Engineer: How does a helical minibinder grip a site made mostly of loops, where exposed backbone and polar side chains mingle with hydrophobic ones? The target is a CENP-V/GFA domain-containing protein from leotiomyceta.

Target sequence: MANKLPREDSVVVDIKDGILFGPTAKRPLGENEYLGSCHCNSVTWIAKLDVAEHVLCHCRTCQQLGGGPYSCNQIVPKEALKILTGSPKVYTYTGASGKPVQCFYCGNCTSHIYHYQAVMPDKIIIRTLLLNGGPEMPATGEIFGEGRLNWVRELQENLTNGTKKSK

Starting binder, 72 residues: QSLEEMKAELDRLAEALKAYARGEISELERIRAQNAGQTVLVRLQRFYKENGLDMAEFKKLQRKFVEAANAQ

This is the structural model for those sequences.
């Protein structure tokens, strides 16, 4: 039995000025760094989050882009997210301010990775549910509450009340 | 999952990362252990916050795991 198994992904590929670690990031993770991947794994990234929590956005655009009742997000500095493999595509639309919003997504599987809003030129908004550990992160804030679909809160309350009554 | 179970799982994953540094597991196995450990750390952070526990202790657990992930 060999002392060391051969590495399956021995090829190192640069992204721009760095070393791309595929099919997975080979670089060590720092504190508060989270690996992200689209559904098909063709685009991967690393995101630094000081707050490993979701902020829910109930706006109609999030509902339309994702096909769900809200999106899970964090606003971070532009430098906090780095693409490790692949190249996201961009969808651009005019926001309510009249300025562009750029949505970066996987061109193969459509996973939405982050978006940039010209009204916040030093920030991006990342989709935190796509991060490793994302399903375990608590939702601790929300925005655009007027857009919250009425059945989202009602369904949660019905399950909670049923649990209380049965105990 | 109990705090003790989460700590034990984190320790097992940290040991796997050290085994990688010794050349005993593959790069894919290393990446899986690193990702699983990060998920456990998210659970631990949540547990500490929700139960009003000392977040400095959580940071120590996090640092220990990160050090294992960075082992040569």
């Amino acid at each position: 039995m060999a002392n060391k198994l051969p590495r399956e992904d021995s090829v190192v590929v640069d992204i721009k000025d760095g070393i791309l670690f595929g099919p997975t990031a080979k670089r060590p993770l720092g504190e508060n760094e989270y690996l992200g991947s689209c559904h098909c794994n063709s685009v991967t990234w690393i995101a630094k989050l000081d707050v490993a929590e979701h902020v829910l956005c109930h706006c109609r655009t999030c509902q339309q882009l994702g096909g769900g009742p809200y999106s899970c997000n964090q606003i971070v500095p532009k430098e906090a997210l780095k693409i490790l493999t692949g190249s996201p595509k961009v969808y651009t639309y005019t926001g309510a301010s009249g300025k562009p919003v750029q949505c970066f997504y996987c061109g193969n599987c459509t996973s939405h990775i982050y978006h940039y809003q010209a009204v916040m030129p030093d920030k991006i908004i990342i989709r935190t549910l796509l991060l490793n550990g994302g399903p375990e992160m608590p939702a601790t804030g929300e925005i655009f509450g007027e857009g919250r679909l009425n059945w989202v809160r009602e369904l949660q309350e019905n399950l909670t009340n049923g649990t209380k009554k049965s105990k | 999952q109990s705090l003790e179970e989460m700590k034990a799982e984190l320790d097992r994953l940290a040991e796997a990362l050290k085994a990688y540094a010794r050349g005993e597991i593959s790069e894919l196995e290393r990446i899986r252990a690193q990702n699983a450990g990060q998920t456990v750390l998210v659970r631990l952070q949540r547990f500490y916050k929700e139960n009003g526990l000392d977040m400095a202790e959580f940071k120590k657990l996090q640092r220990k795991f990160v050090e294992a992930a960075n082992a040569q």

Analyst: It has to cover hydrophobic surface while finding partners for the polar groups it takes out of water. All structures and binding outcomes here are computed predictions, not measurements. Replacements are always in the binder, and each mutant is compared with the running best, initially the starting design.

Engineer: Binder Arg30, in helix 2, hydrogen-bonds to the target's Ala25 backbone, and Arg63, in helix 3, forms a salt bridge with target Glu31. Does Arg30Gln with Arg63Glu leave binding unchanged?

Analyst: No, predicted binding goes down, and the mutant has no reliable placement. A carboxylate facing Glu31 could repel it, though neither replacement is tested alone.

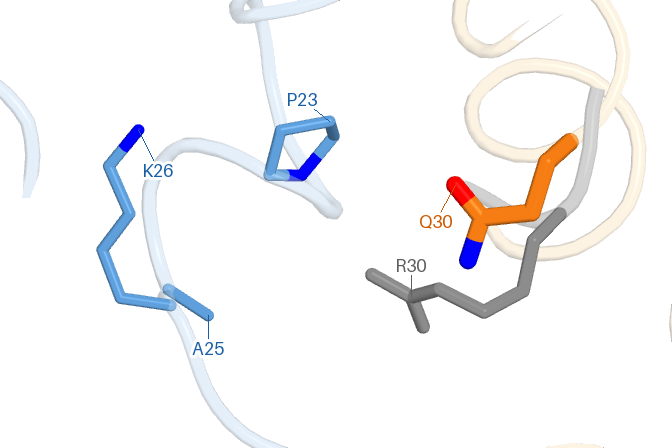
Arg30Gln near target Pro23, Ala25 and Lys26, with the old side chain gray, the new one orange and target residues blue. Only one of the repeated predictions is pictured each time, with dashes for its possible hydrogen bonds; a bond that most other predictions lack is treated as absent in the text.

Engineer: In helix 2, Glu27 rests against target Lys26, Thr39 meets Glu136, and Gln45 grazes Ala52. Might a Glu27Trp, Thr39Gly and Gln45Trp mutant bind more poorly?

Analyst: Yes, poorer binding is expected, and its position is uncertain. Glycine may loosen the helix, or the tryptophans may not fit.

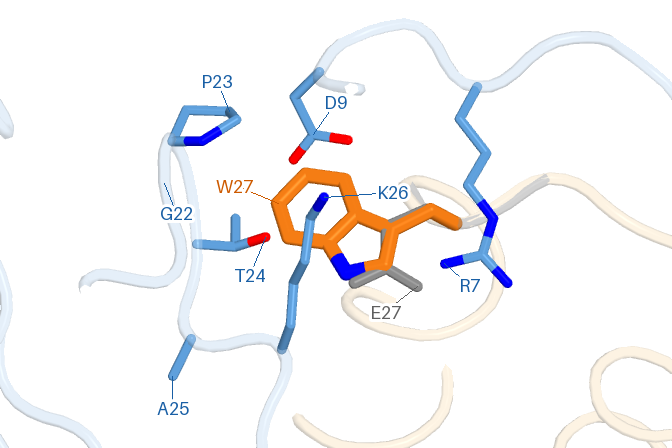
Glu27Trp overlaid on the earlier pose, near target Thr24, Ala25 and Lys26.

Engineer: Binder loop residue Ser26 has no steady partner. In helix 2, Asn35 touches target Asn132 and hydrogen-bonds to it through backbone, while Val42 sits against target Gly133, Glu136 and Met137. Do Ser26Arg, Asn35Ile and Val42Met weaken or strengthen binding?

Analyst: They weaken it in the prediction. Lost polarity at 35 or crowding at 42 could matter, but there is no dependable structure to check.

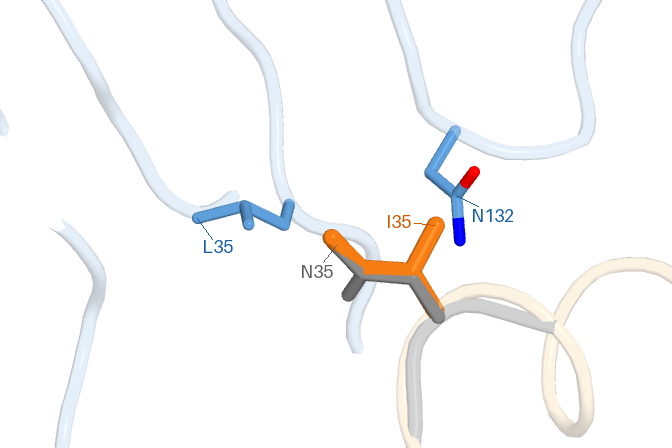
Asn35Ile overlaid on the earlier pose, near target Leu35 and Asn132.

Engineer: Also in helix 2, Gln38 touches target Tyr34 and hydrogen-bonds to Asn132 and the Glu33 backbone. Binder Arg43 pairs with target Glu136. True or false: Gln38Tyr with Arg43His strengthens binding.

Analyst: False; computed binding gets weaker, with no clear pose. Tyrosine probably cannot reproduce the amide's hydrogen bonds, and mostly neutral histidine is a poor salt-bridge partner.

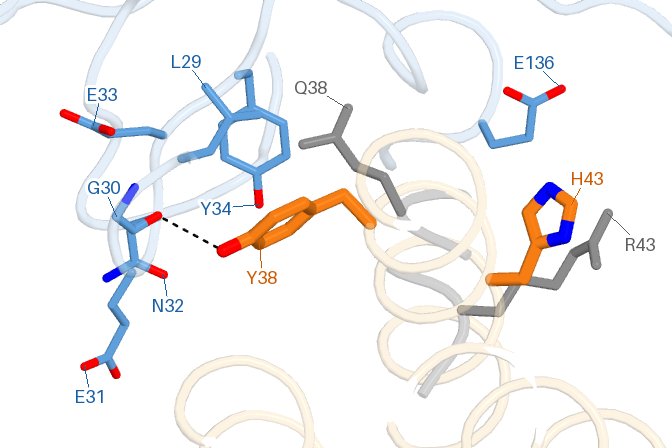
Gln38Tyr and Arg43His near target Glu33, Tyr34 and Glu136.

Engineer: In helix 3, Gln62 touches target Glu31 and hydrogen-bonds to Asn32, while Val66 brushes target Leu29 through Glu31. Suppose Gln62His and Val66Asn accompany Gln38Arg. Would this be a poorer binder?

Analyst: Yes, a poorer one is predicted. Its contacts are uncertain, but replacing both glutamines may disrupt hydrogen bonding along that stretch of the target.

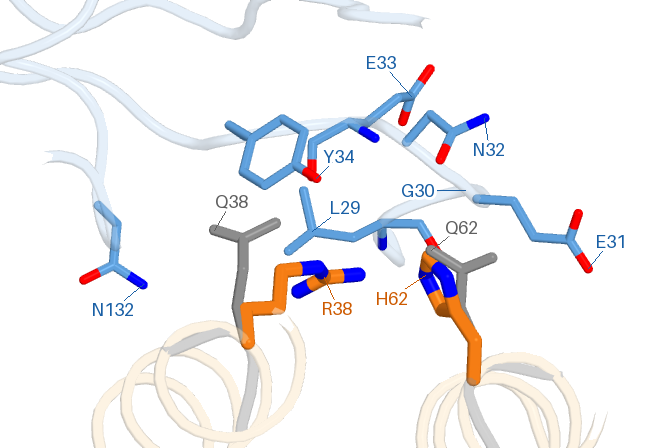
Gln38Arg and Gln62His overlaid on the earlier pose, near target Glu31, Asn32 and Glu33.

Engineer: Binder Ile31 makes no steady contact, while Val42 lies against target Met137 and its neighbors. Up, down or flat: binding after Ile31Asn and Val42Lys?

Analyst: Down, as modelled, without a trustworthy pose. A long, charged side chain may sit badly where compact valine fits.

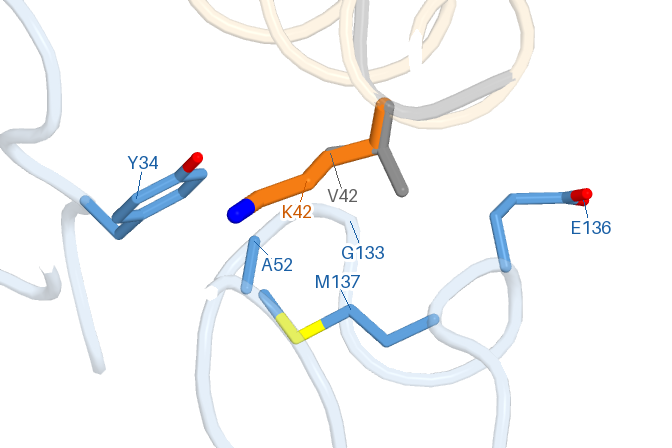
Val42Lys overlaid on the earlier pose, near target Tyr34, Glu136 and Met137.

Engineer: Do Gln38Glu and Val42Ile, at those same hydrogen-bonding and packing positions, leave binding unchanged?

Analyst: No, predicted binding drops and the placement is unclear. Glutamate cannot donate hydrogen bonds as glutamine does, and isoleucine adds bulk; either could be responsible.

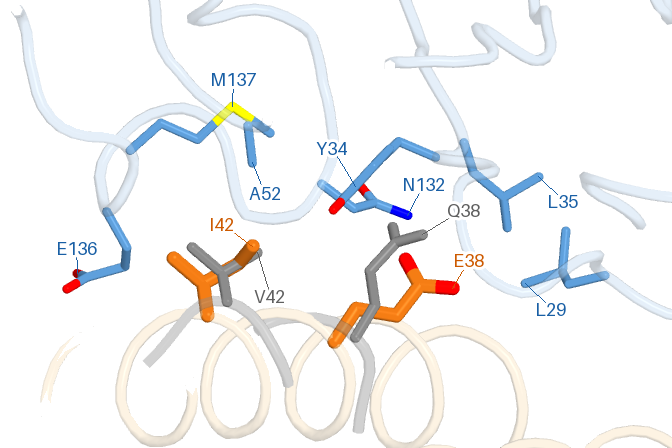
Gln38Glu and Val42Ile near target Tyr34, Asn132 and Met137.

Engineer: Tyr20, in helix 1, has no lasting target contact, and Glu27 touches target Lys26. Might Tyr20Phe with Glu27Lys bind more poorly?

Analyst: Yes, poorer binding is expected. The two lysines might repel each other, though no reliable pose confirms it.

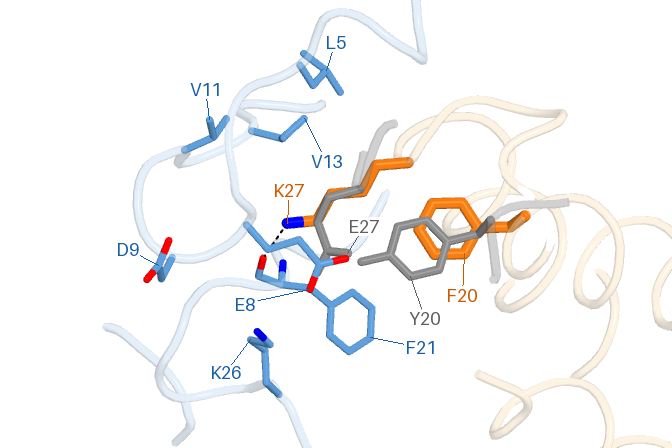
Glu27Lys and Tyr20Phe with target Asp9, Phe21 and Lys26.

Engineer: Binder Arg30 bonds to the target's Ala25 backbone, and Asn70, in helix 3, leans on target Pro28. Do Arg30Lys and Asn70His weaken or strengthen binding?

Analyst: They weaken predicted binding. The mutant cannot be placed with confidence, so contacts offer no explanation.

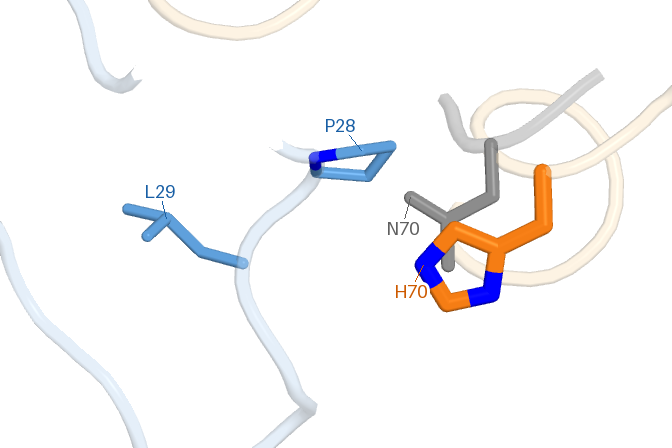
Asn70His near target Pro28 and Leu29.

Engineer: Binder Glu27, Arg43 and Asn70 meet target Lys26, Glu136 and Pro28, respectively. True or false: Glu27Tyr, Arg43Gln and Asn70Thr strengthen binding.

Analyst: False; modelled binding weakens, and the pose is unresolved. Losing the salt bridge to Glu136 is one plausible cost. The starting design remains the running best.

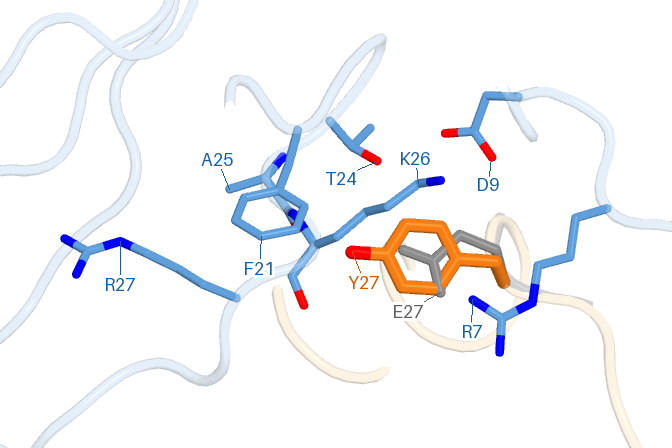
Glu27Tyr overlaid on the earlier pose, near target Thr24, Lys26 and Arg27.

Engineer: In helix 2, Gln34 lies against target Leu29, and Asn35 has its contact and backbone hydrogen bond with target Asn132. Suppose Gln34Met and Asn35Gln are present. Would the binder be poorer?

Analyst: No, it is predicted to be far better, and becomes the running best. Met34 only grazes target Leu29, Leu35 and Asn132, while Gln35 touches Asn132 without the backbone bond. Nearby, binder Gln38 gains a hydrogen bond to the target's Leu35 backbone, and Thr39 settles against target Gly133 and bonds to its backbone. Binder Glu27 and Arg30 lose their contacts. The pair may seat the middle of helix 2 better, but neither replacement can take sole credit.

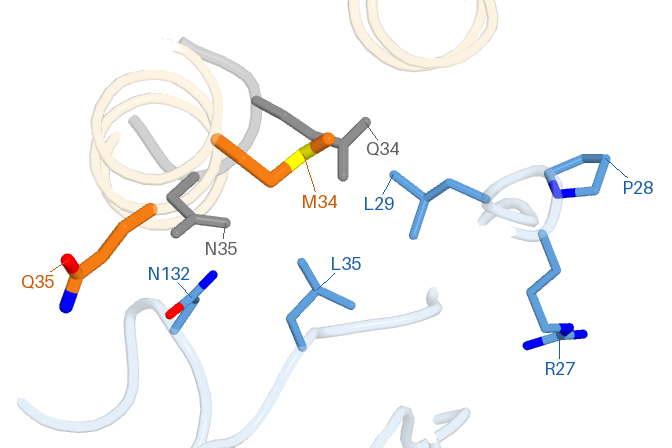
Asn35Gln and Gln34Met near target Leu29, Leu35 and Asn132.

Engineer: At opposite ends of helix 2, Leu28 now touches target Ile19, and Lys49 forms a salt bridge with target Glu53. Up, down or flat after Leu28Phe and Lys49Arg?

Analyst: About flat in the prediction, so the running best stays. Phe28 has no steady contact, while Arg49 keeps the bridge and adds contact with target Val51. A loss and a gain may cancel, or both may matter little.

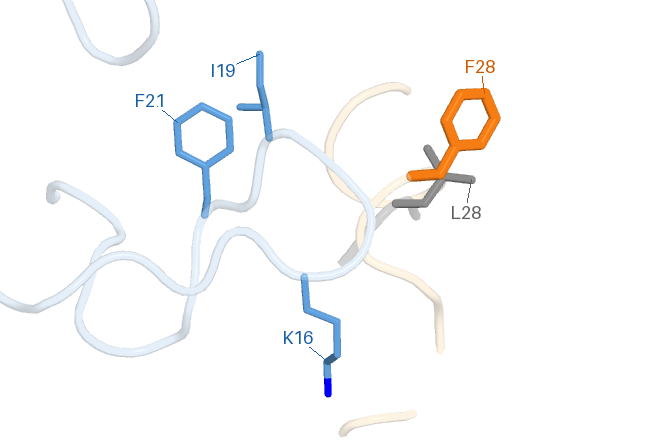
Leu28Phe near target Lys16, Ile19 and Phe21.

Engineer: Binder Lys18, in helix 1, and Arg30 have no steady partners now, while Lys49 pairs with target Glu53. Do Lys18Arg, Arg30Asn and Lys49Arg leave binding unchanged?

Analyst: No, predicted binding goes up, and all three are carried forward. Arg18 and Asn30 make no steady contact, and Arg49 lies against target Val51 without the salt bridge. Binder Ile31 gains contact with target Gly22. That extra packing may help, but the contacts do not reveal which replacement matters.

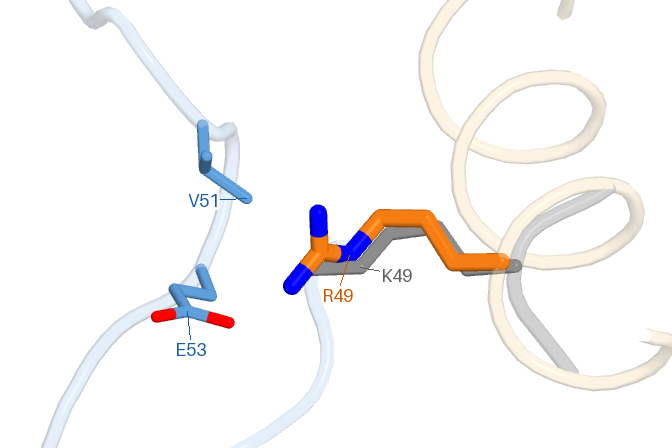
Lys49Arg near target Val51 and Glu53.

Engineer: In this running best, Leu28 has no steady partner. Thr39 touches target Gly133 and Glu136 and bonds to the Gly133 backbone. Might Leu28Met with Thr39Phe bind more poorly?

Analyst: Yes, far poorer binding is expected. Met28 skims target Ile19, and Phe39 spreads over target Asn132, Gly133, Pro135 and Glu136 but loses the hydrogen bond. Broader contact probably cannot repay the loss of a hydroxyl that satisfies exposed backbone.

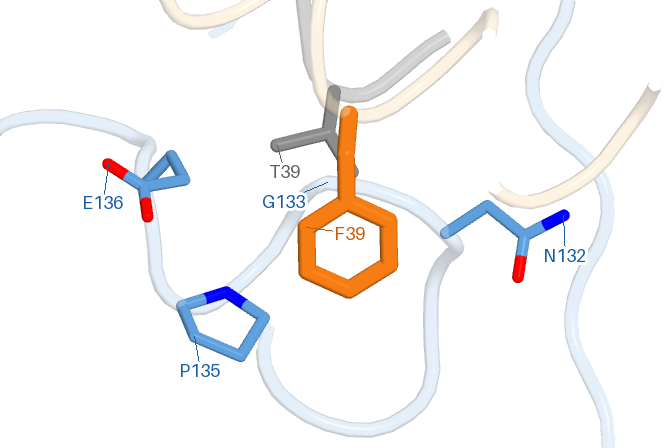
Thr39Phe near target Asn132, Gly133, Pro135 and Glu136.

Engineer: Binder Met34 now rests on target Leu35, while Leu28 and Asn30 lack steady contacts. Do Leu28Trp, Asn30Gln and Met34Asn weaken or strengthen binding?

Analyst: They greatly weaken computed binding. Trp28, Gln30 and Asn34 only brush target Leu5, Lys26 and Leu29, respectively. Binder Val66 gains target Gly30, but Ile31 loses target Gly22 and Thr39 loses its hold on Gly133. Short, polar asparagine may fail to seat the helix against Leu35.

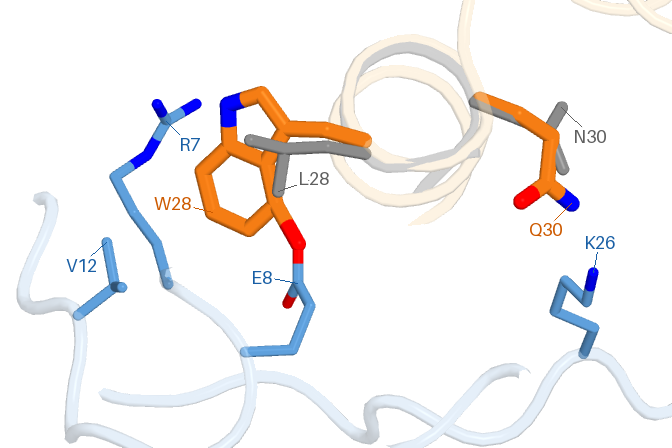
Leu28Trp and Asn30Gln near target Arg7, Glu8, Val12 and Lys26, with the old binder overlaid on the new pose.

Engineer: Binder Thr39 bonds to target Gly133, and Val42 nestles among target Tyr34, Gly133, Glu136 and Met137. True or false: Thr39Pro with Val42Phe strengthens binding.

Analyst: False; predicted binding gets much weaker, with no credible placement. Proline removes the hydroxyl and probably distorts helix 2, while phenylalanine may overfill the valine's space.

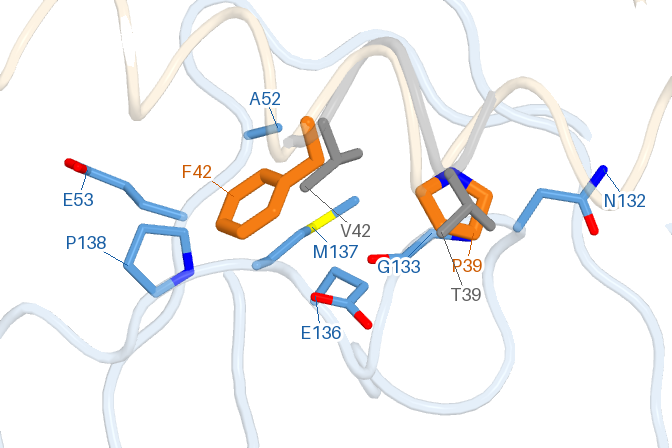
Val42Phe and Thr39Pro overlaid on the earlier pose, near target Gly133, Glu136 and Met137.

Engineer: Binder Leu28 still lacks a steady partner, and Gln62 touches target Glu31 and bonds to Asn32. With Leu28Ser and Gln62Asp, would the binder be poorer?

Analyst: Yes, far poorer, as modelled. Ser28 has no steady contact, and Asp62 bonds to the target's Asn32 backbone but leaves Glu31. Binder Lys59 loses its hydrogen bond to Asn32, although Val66 gains target Gly30. A shorter, negative side chain near Glu31 may upset this polar network, and serine could also destabilize helix 2.

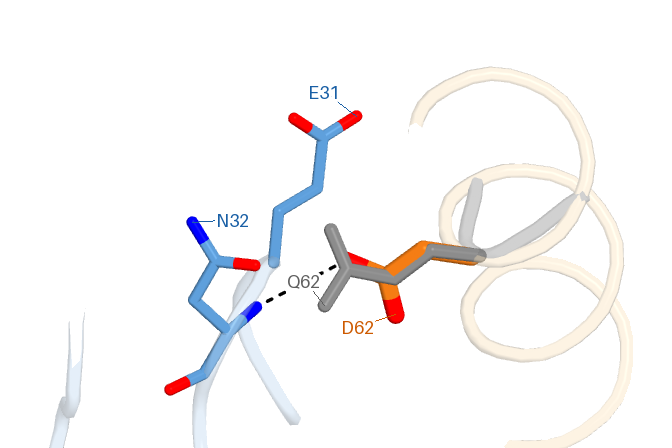
Gln62Asp near target Glu31 and Asn32, with the old binder overlaid on the new pose.

Engineer: Binder Met34 and Gln35 contact target Leu35 and Asn132, respectively. Up, down or flat after Met34Gln and Gln35Asn, which restore the starting residues?

Analyst: Sharply down in the prediction. Gln34 merely grazes target Pro28 and Leu29. Asn35 recovers its backbone hydrogen bond with Asn132, and binder Val66 gains target Gly30. However, binder Gln38 stops packing against Asn132, and Thr39 loses both its bond and its packing with target Gly133. This supports the idea that the Met34 and Gln35 pair helps position its neighbors.

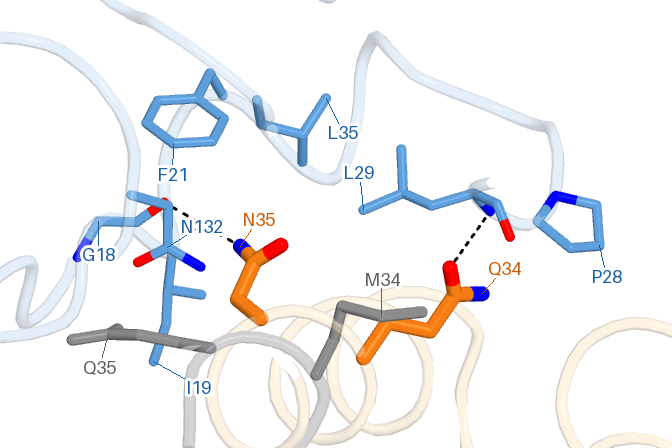
Gln35Asn and Met34Gln near target Pro28, Leu29, Leu35 and Asn132.

Engineer: In helix 2, Ile31 touches target Gly22 and Thr24, Arg32 skims target Ile19, and Thr39 holds target Gly133 and Glu136. Do Ile31Gln, Arg32Tyr and Thr39Asn leave binding unchanged?

Analyst: No, predicted binding falls steeply, and the binder adopts a different pose. Gln31 bonds to the target's Phe144 backbone, Tyr32 lies among target residues including Cys57, His115 and Ile143, and Asn39 bonds to target Gln74 and the Ile75 backbone. These contacts apparently do not make up for the previous arrangement.

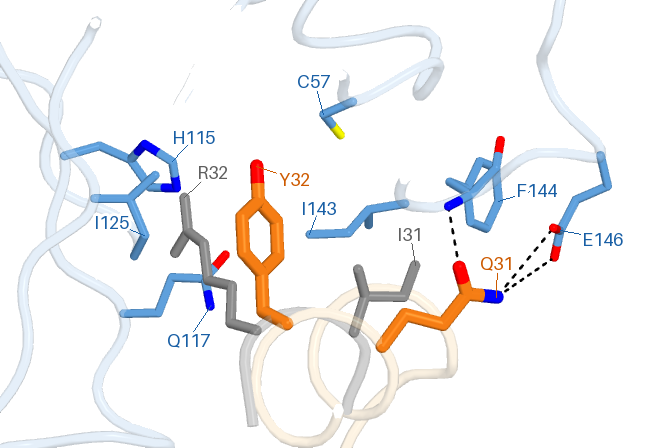
Arg32Tyr and Ile31Gln near target Cys57, His115, Ile143 and Phe144, with the old binder overlaid on the new pose.

Engineer: Which design is best overall?

Analyst: The one carrying Lys18Arg, Arg30Asn, Gln34Met, Asn35Gln and Lys49Arg. It is predicted to bind far better than the start, with a confidently modelled interface.

Final sequence: QSLEEMKAELDRLAEALRAYARGEISELENIRAMQAGQTVLVRLQRFYRENGLDMAEFKKLQRKFVEAANAQ

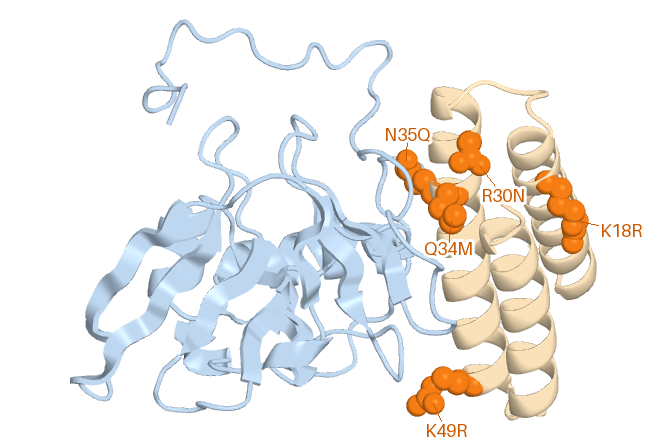
The whole final complex, with the target pale blue, the binder pale orange and side chains that differ from the start as orange spheres.

Engineer: What does this target want from a binder?

Analyst: The predictions favor a helix 2 that combines close packing with hydrogen bonds to exposed backbone. The amide of Gln38 bonds to target Asn132 and the Glu33 and Leu35 backbones, while small, hydroxyl-bearing Thr39 reaches target Gly133. Hydrophobic Met34 and the longer amide Gln35, facing target Leu35 and Asn132, have the clearest support as a pair: predicted binding rises greatly when they arrive and falls greatly when they are reverted. Compact Val42 fits by target Tyr34 and Met137, Ile31 covers target Gly22 and Thr24, and positive Arg43 pairs with target Glu136. Further along, binder Gln45, Arg46 and Arg49 meet target Ala52, Pro138 and Val51.

On helix 3, they favor hydrogen-bond donors Lys59 and Gln62 at target Asn32, positive Arg63 at target Glu31, and Val66 and Asn70 against the target loop around Leu29.

They disfavor mutants with acidic residues at 38, 62 or 63, larger side chains at 42, or replacements of Gln38, Thr39 or Arg43. Because every mutant combines replacements, these preferences at single positions remain inferences.